# A minibinder against a Bacteroidota transporter

The target was a transporter from Bacteroidota, or possibly one domain of it. The site spanned several strands and adjoining loops, rich in lysine and arginine. All structures and binding outcomes here were computed, and none was measured.

Target sequence: MKRFFQIAAVLILHSTFSILNSNAQCPACSNPALQSSEKLEAGLDTLKKGAFRVTLNVTNGWDYQGGHEHDQGLTEERNIITVPLHEHKVDLDFVRSEISMEYTFATNWTAWLRVPYDVKMQTATIDFIEPLTDYEKESAFRNRDIHHRTENYLGISDSRLFVAHRFNGFISKKGRLDVALGTSLPIGKTEENPLERGGQGQKHMHIQFGTGTFDPLLELHYVASVSKKTSLALFTMNKYPFYENNHGFKAPFESTSGLGFGWSINKRLAARATFANFYQSFSLWEGEKDPNSGLIALNASVNFTFRLKSGLTITPGYRYPIYQKTLVAGGDTYEYGHTFLLNISYLVRKK

Starting 90-residue minibinder: GFEVTAEWLSDEDIEVTVTYDGDTYVVEVNLLEGFLENPLGVWEVMEIDVDDVDYYVWMQYLNDDDNDDLEVEVVDDDLDELASVILLSP

Co-folded model of the target and the binder:
């Protein structure tokens, strides 16, 4: 009886640690709030038929942090061993530079293409909670390196193509509704199943640049003047993956919804404050839920739009994370850090 | 044909008047509200329906220097300019 409880305790402990080694998909890389200010402004403009606009959107996030406690190491023979308690820590800094090209092909009809380029700079460290021997430390570092590495990841992420229609005078005479339908273009690099490779002690990566699928997109943007100097914005932006990519990955449903308040300070300067909720469902690997996926997040942002001259604006902004929660207890993801936003918009052809 | 005039009511308010065949169409434009509508400095201020044909009145900052001179124009759906006026900054 005493040996049965000892065996049961060891089996329970090994089962729990197998779950703890999985890492979630990077929410910052999939966070639609990186897009909210630029998309909101793209939906707000009333451009003449034949107008062409180019926009550069830069998003810089830093101090995004993740980690979990661990008691496993990987030997040179690639066997999993138990080692004294330590903590794997991961820091993520990133820069997304996105070019958007927008063409108004008919009155109240616009098409646009957005092409992001991402730089993701991951730093992986270990804090030793309990004393480890030199052999145990080496095995802990080797085990870390199959899951998380100090590396830079560079590449184009999935592009997005939209067609939008504007309904003027919606609800109020000073209100308008933009309805945009689109698709992602799966040009971003995808990765093999990290849970399967991690379970085999094999090197893998949890950071992806794309879903590997054509994902339907729906955006709704409502903007109304509340006074001569103030406006209200309501928005929702949604991505609906519906099939598996070549690696058996089905990307999560994602939705960003929120409200914004705009204020004209003068003829060349406006401020905007935005409050946004991000929802990410579970992703699936070969039909099974990824326990490290799924997120609810709440963000607030402020930006200032400067008109430098006719047809040229610059909009610096900052996004503050208010709250986040994984959909399952103990889900593994990056905690949001600081996010700086910069938008530069140029109207190449006014009509 | 179409005629358009514009005048300052204040440092930020403009009255735009369009006439066509004896009919008069008037709108008051606030430049701070216009900036929230399109920060790029080009926006529609009025739509005019004449005999089931739509015409559009646009306002834009001129693209030549740091002044706030404005152009107001009446266009059809093919973007043919039917009338225009330049409003110099006060």
């Amino acid at each position: 009886m005493k040996r049965f409880f000892q065996i049961a305790a060891v089996l329970i402990l090994h089962s729990t640690f197998s779950i703890l080694n999985s890492n979630a998909q990077c929410p910052a890389c999939s966070n639609p709030a990186l897009q909210s200010s630029e998309k909101l402004e793209a939906g707000l403009d009333t451009l003449k038929k034949g107008a062409f606009r180019v926009t550069l959107n830069v998003t810089n996030g830093w101090d995004y942090q993740g980690g979990h406690e661990h008691d496993q190491g990987l030997t040179e023979e690639r066997n999993i061993i138990t080692v004294p308690l330590h903590e794997h820590k991961v820091d993520l800094d990133f820069v997304r530079s996105e070019i958007s090209m927008e063409y108004t092909f008919a009155t109240n009809w616009t098409a646009w293409l957005r092409v992001p380029y991402d730089v993701k700079m991951q730093t992986a460290t270990i804090d030793f909670i309990e004393p480890l021997t030199d052999y145990e430390k080496e095995s802990a570092f080797r085990n870390r390196d199959i899951h998380h590495r100090t590396e830079n990841y560079l590449g184009i992420s999935d592009s997005r193509l939209f067609v939008a229609h504007r309904f003027n005078g919606f609800i109020s005479k000073k209100g308008r509704l933009d309805v945009a339908l689109g698709t992602s273009l799966p040009i971003g690099k995808t990765e093999e199943n990290p849970l399967e490779r991690g379970g085999q002690g094999q090197k893998h990566m949890h950071i992806q640049f794309g879903t590997g699928t054509f994902d339907p997109l729906l955006e709704l943007h409502y903007v109304a003047s509340v006074s001569k100097k103030t406006s209200l914005a309501l928005f929702t932006m949604n991505k609906y993956p519906f099939y598996e990519n070549n690696h058996g990955f089905k990307a999560p449903f994602e939705s960003t919804s929120g409200l914004g308040f705009g204020w004209s300070i003068n003829k060349r300067l406006a401020a905007r404050a935005t409050f946004a909720n991000f929802y990410q469902s579970f992703s699936l690997w070969e039909g099974e839920k990824d326990p490290n996926s799924g997120l609810i997040a709440l963000n607030a942002s402020v930006n200032f739009t400067f008109r430098l001259k006719s047809g040229l604006t610059i909009t610096p902004g900052y996004r503050y994370p208010i709250y986040q929660k994984t959909l399952v207890a103990g889900g593994d993801t990056y905690e949001y850090g600081h996010t700086f936003l910069l938008n530069i918009s140029y109207l190449v052809r006014k009509k | 044909g179409f005629e358009v005039t514009a005048e300052w009511l204040s440092d930020e308010d403009i009255e735009v008047t369009v006439t066509y065949d004896g009919d008069t169409y008037v709108v008051e434009v606030n430049l701070l509200e216009g900036f929230l509508e399109n920060p790029l400095g080009v926006w529609e201020v009025m739509e005019i329906d004449v005999d089931d044909v739509d015409y559009y009145v646009w306002m834009q900052y001129l693209n030549d220097d740091d002044n706030d001179d404005l152009e107001v124009e009446v266009v059809d759906d093919d973007l043919d300019e039917l009338a225009s006026v330049i409003l110099l900054s006060p």

Each variant was built on and compared with the best design so far, called the template. Changed residues always belonged to the binder, and their contact partners to the target.

## Around the helix and the loop after it

The first variant had phenylalanine in place of Tyr61, a strand residue that lay against target Arg307 and made a backbone hydrogen bond with Ser310. With this change, binding was predicted to be poorer. Phenylalanine kept both contacts, but binder Asp68 lost its salt bridge to Arg307, so the hydroxyl may have helped organize that polar patch.

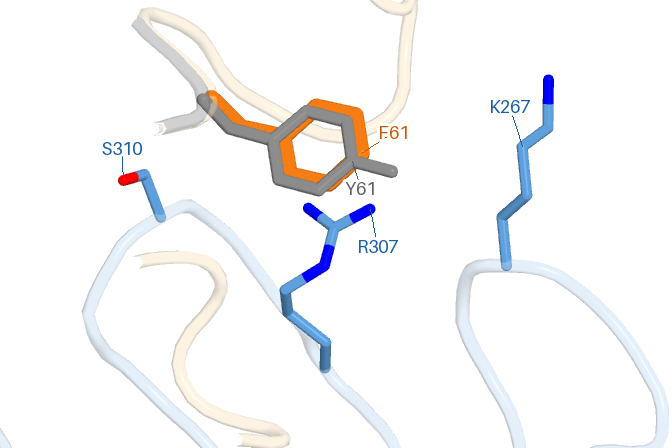
Phenylalanine (orange) in place of Tyr61 (gray), with target Lys267, Arg307 and Ser310 in blue. In every panel, a dashed line is a polar contact in that particular model; some don't hold up in repeat predictions, and the text doesn't count them.

Next came leucine in place of Glu12 and prolines in place of Asp13 and Glu37. Glu12 had grazed target Lys229, while Asp13 and Glu37 formed salt bridges with Lys228 and Arg176, respectively. The modelled complex was far less stable. In a different pose, positions 12 and 13 had no lasting partner, and Pro37 rested on target Val223, Ala224 and Ser225. Prolines may have strained the strand and helix, though no change was tested alone.

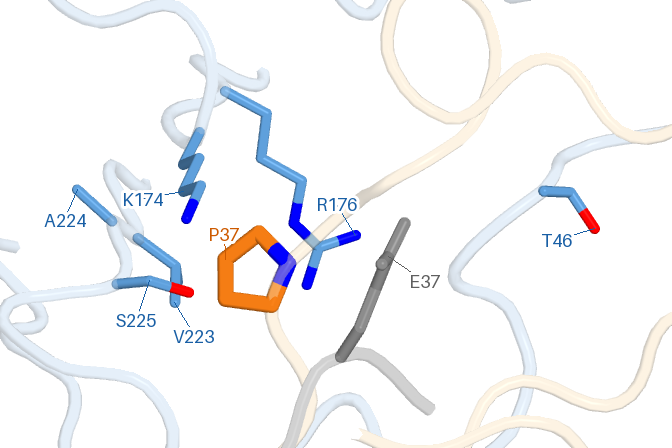
Proline in place of Glu37, with target Arg176, Val223, Ala224 and Ser225.

Threonine in place of Asn38 altered a loop residue that leaned on target Asp45. Predicted affinity fell relative to the template. The binder docked differently, with threonine hardly reaching Asp45. Branching close to the backbone may have suited this loop poorly.

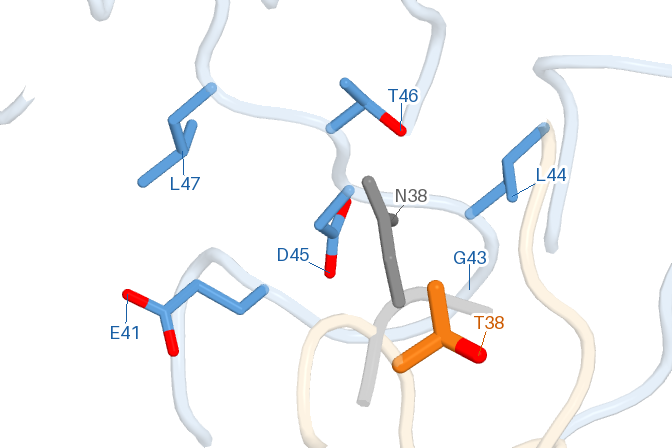
Threonine in place of Asn38, with target Leu44, Asp45 and Thr46.

Further along the loop, serine went in place of Leu40, which touched target Arg53, Gly311, Leu312, Thr313 and Ser345. Binding appeared enhanced in the model, and this variant became the template. Serine kept the backbone hydrogen bond with Gly311, hydrogen-bonded to Asp45 and touched Leu347, while binder Asn38 gained a hydrogen bond to target Arg176. A small hydroxyl side chain probably matched the nearby carboxylate better than leucine could.

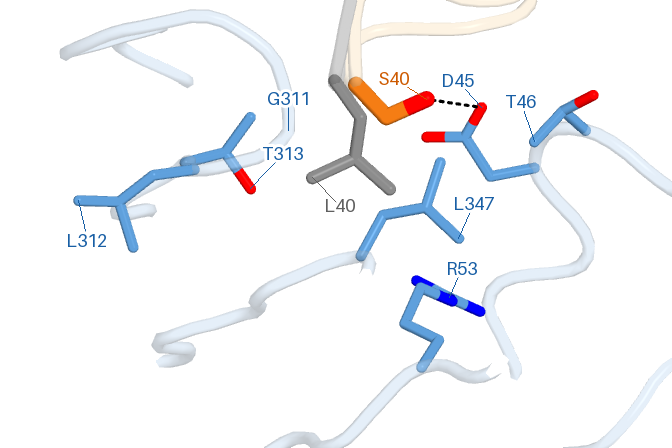
Serine in place of Leu40, with target Asp45, Thr46, Gly311 and Leu347.

The following variant combined isoleucine in place of Glu37, alanine in place of Asn38 and serine in place of Gln60. Glu37 had hydrogen-bonded to target Arg176 and Ser225, Asn38 to Arg176, and Gln60 to Arg349. Computed affinity was much lower than the template's. The binder reoriented, putting Ile37 against target Lys174, Gly175 and Arg176, Ala38 against Asp45, and Ser60 just within reach of Lys267. The hydrogen bonds lost at 38 and 60 may have contributed.

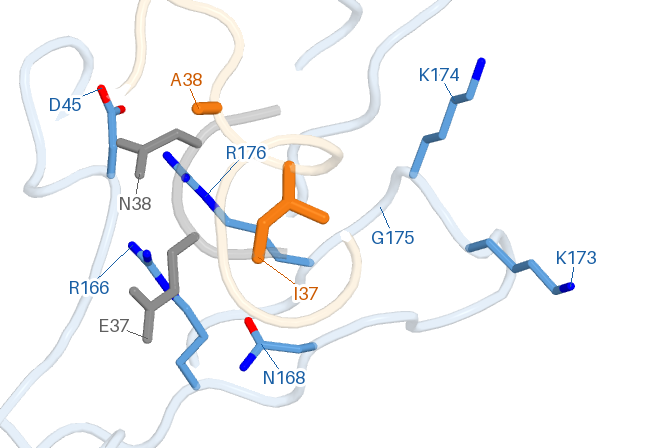
Isoleucine and alanine in place of Glu37 and Asn38, with the old binder overlaid on the new pose near target Asp45, Lys174 and Arg176.

Another variant carried phenylalanine in place of Leu31, tyrosine in place of Leu32 and glutamate in place of Asn38. Both helix leucines had touched target Lys267, Leu32 also met Lys229, Ser264 and Asn266, and Asn38 bonded to Arg176. Binding was expected to be much poorer. The aromatic rings kept most of the leucines' contacts, but Glu38 turned to a salt bridge with target Arg53, and binder Glu37 lost its backbone bond with Arg176. Disengagement from Arg176 was one plausible cause.

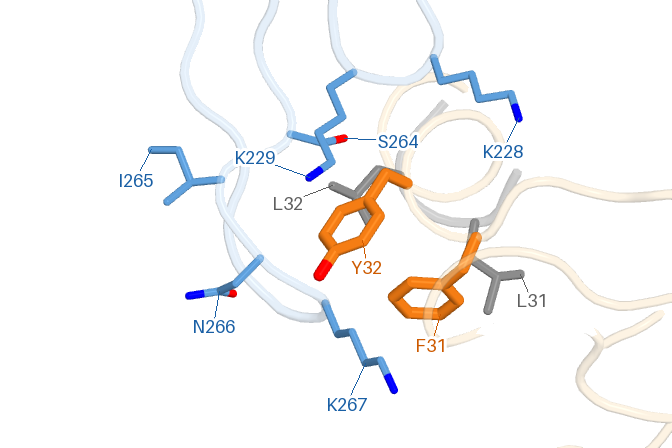
Phenylalanine and tyrosine in place of Leu31 and Leu32, with target Lys229, Ser264, Asn266 and Lys267.

Histidine went in place of Phe35, a helix residue that nestled against target Lys267 through Ala270, Thr305 and Arg307. The predicted complex was about equally stable, and the template was retained. The pose differed, however, with histidine touching target Lys174 and hydrogen-bonding to Ser225. The tie therefore did not show that histidine could fill phenylalanine's site.

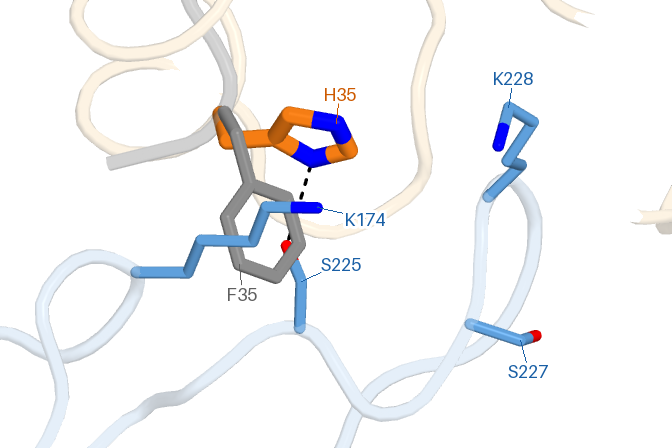
Histidine in place of Phe35, with the old binder overlaid on the new pose near target Lys174 and Ser225.

## Contacts at target Lys48 and Lys174

Lysine in place of Glu73 reversed the charge of a strand residue paired with target Lys48. Predicted affinity fell sharply. The new lysine found no steady partner and the binder shifted, probably because repulsion had replaced a salt bridge.

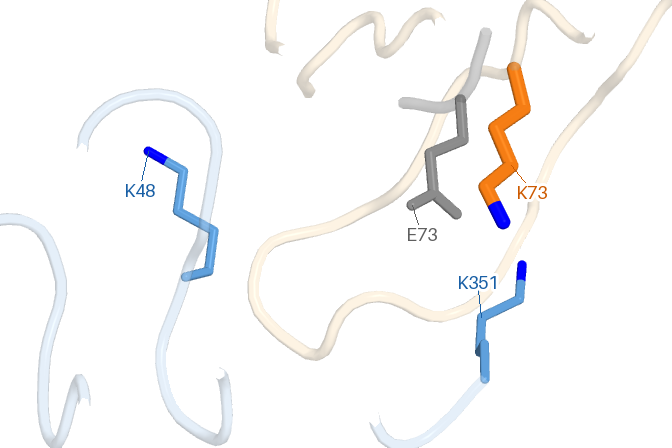
Lysine in place of Glu73, with target Lys48 and Lys351.

On the helix, tyrosine went in place of Glu33, which formed a salt bridge with target Lys174 and hydrogen bonds with Ser225 and the Lys228 backbone. Modelled binding appeared greatly diminished. Tyrosine kept those hydrogen bonds and still touched Lys174, but the salt bridge was gone. The charge probably mattered, although binder Glu37, Asn38 and Val42 also lost hydrogen bonds.

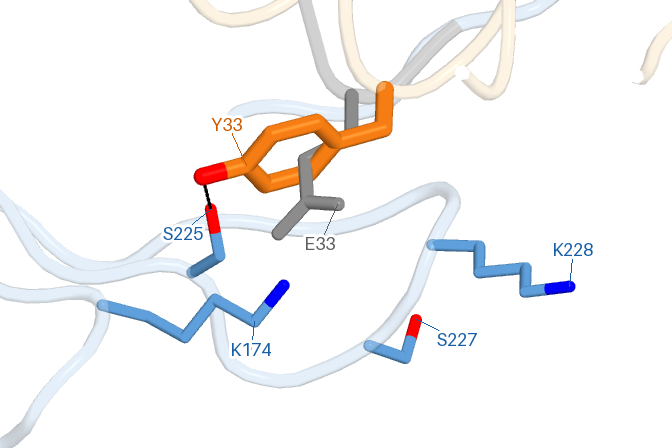
Tyrosine in place of Glu33, with target Lys174, Ser225 and Lys228.

## The helix face and the following strand

Glutamine in place of Phe35 came with alanine in place of Leu36 and lysine in place of Glu44. Phe35 had covered the patch around target Leu269, Leu36 sat on Thr230, Ser231, Gly262 and Trp263, and Glu44 skimmed Thr107. Computed affinity was lower than the template's. The binder slid, leaving Gln35 on target Lys174, Ala36 with only glancing contacts and Lys44 with none that lasted. Losing nonpolar bulk may have unseated the helix.

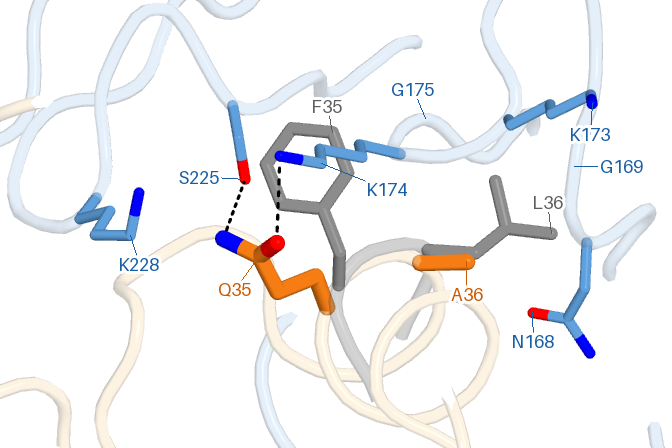
Glutamine and alanine in place of Phe35 and Leu36, with the old binder overlaid on the new pose near target Asn168, Lys173 and Lys174.

The next variant had leucines in place of Glu37 and Val42, and aspartate in place of Asn63. Glu37 had bonded to target Arg176 and Ser225, Val42 lay against Thr46, Leu347 and Arg349, and Asn63 brushed Ser310 and Arg349. Binding was predicted to be better, and all three changes entered the template. Leu37 kept the backbone bond with Arg176 and met Val223, Leu42 additionally reached Lys48, and Asp63 lightly touched Lys309 and Ser310. Added nonpolar contact may have helped, but the contributions could not be separated.

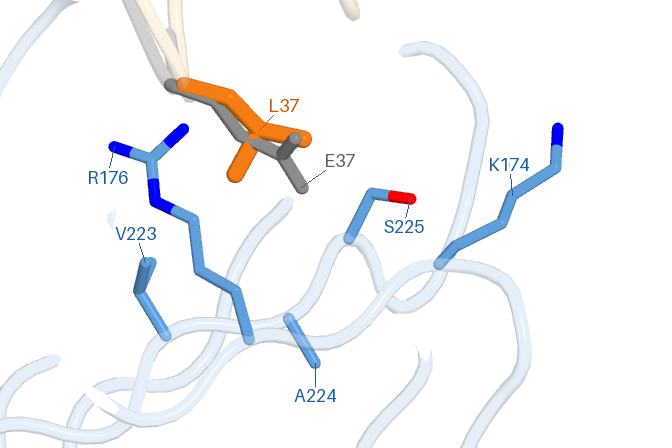
Leucine in place of Glu37, with target Arg176, Val223 and Ser225.

Tyrosine in place of Leu32 was then tried alone, where leucine touched target Lys229, Ser264, Asn266 and Lys267. The modelled complex was about as stable, so the template kept leucine. Tyrosine preserved those contacts and added Ile265. This tolerance suggested that the earlier variant containing Tyr32 had suffered from its other changes or their combination, although the templates differed.

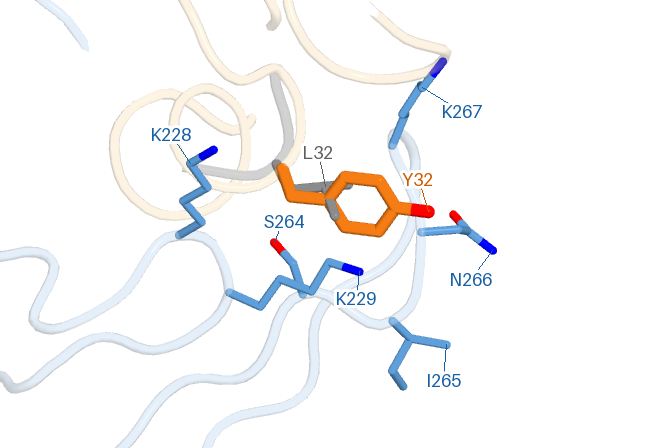
Tyrosine in place of Leu32, with target Lys229, Ser264, Ile265 and Lys267.

Glutamine, asparagine and histidine went in place of Leu32, Leu36 and Leu37, respectively, which together covered the target around Val223, Lys229 and Trp263. Predicted affinity dropped steeply. In a different pose, Gln32 bonded to the backbone of target Lys173, Asn36 touched Asn168, and His37 retained only the backbone bond with Arg176. The helix face had probably become too polar for its original seat.

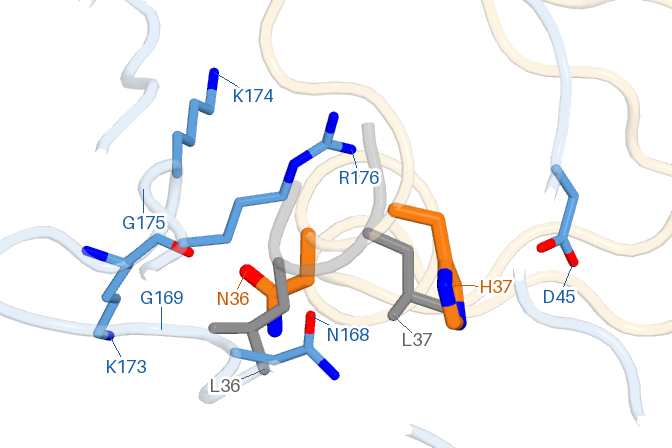
Asparagine and histidine in place of Leu36 and Leu37, with the old binder overlaid on the new pose near target Asn168, Lys173 and Arg176.

## The whole interface

The best design carried serine in place of Leu40, leucines in place of Glu37 and Val42, and aspartate in place of Asn63. It was predicted to bind better than the start, with a confidently modelled interface.

Final sequence: GFEVTAEWLSDEDIEVTVTYDGDTYVVEVNLLEGFLLNPSGLWEVMEIDVDDVDYYVWMQYLDDDDNDDLEVEVVDDDLDELASVILLSP

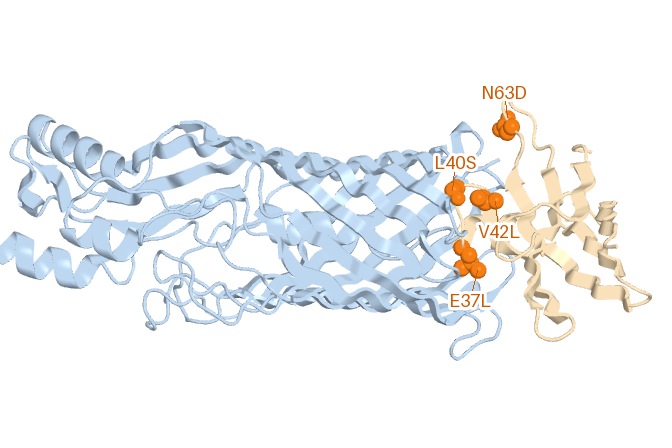
The final complex, with the target pale blue, the binder pale orange and side chains differing from the start as orange spheres.

The predictions favored a binder helix with a largely nonpolar face: leucine or tyrosine at 32 and leucines at 36 and 37. Phe35 made broad contact, though histidine did comparably in another pose. They also favored glutamates at 33 and 73, opposite target Lys174 and Lys48, along with binder Asn38, Tyr61 and a small hydrogen-bonding residue at 40. Leu37, Leu42 and Asp63 were supported only as a group. The predictions argued against removing either glutamate's charge or replacing Asn38, and against combinations that put prolines into the strand and helix or stripped the helix face of nonpolar bulk.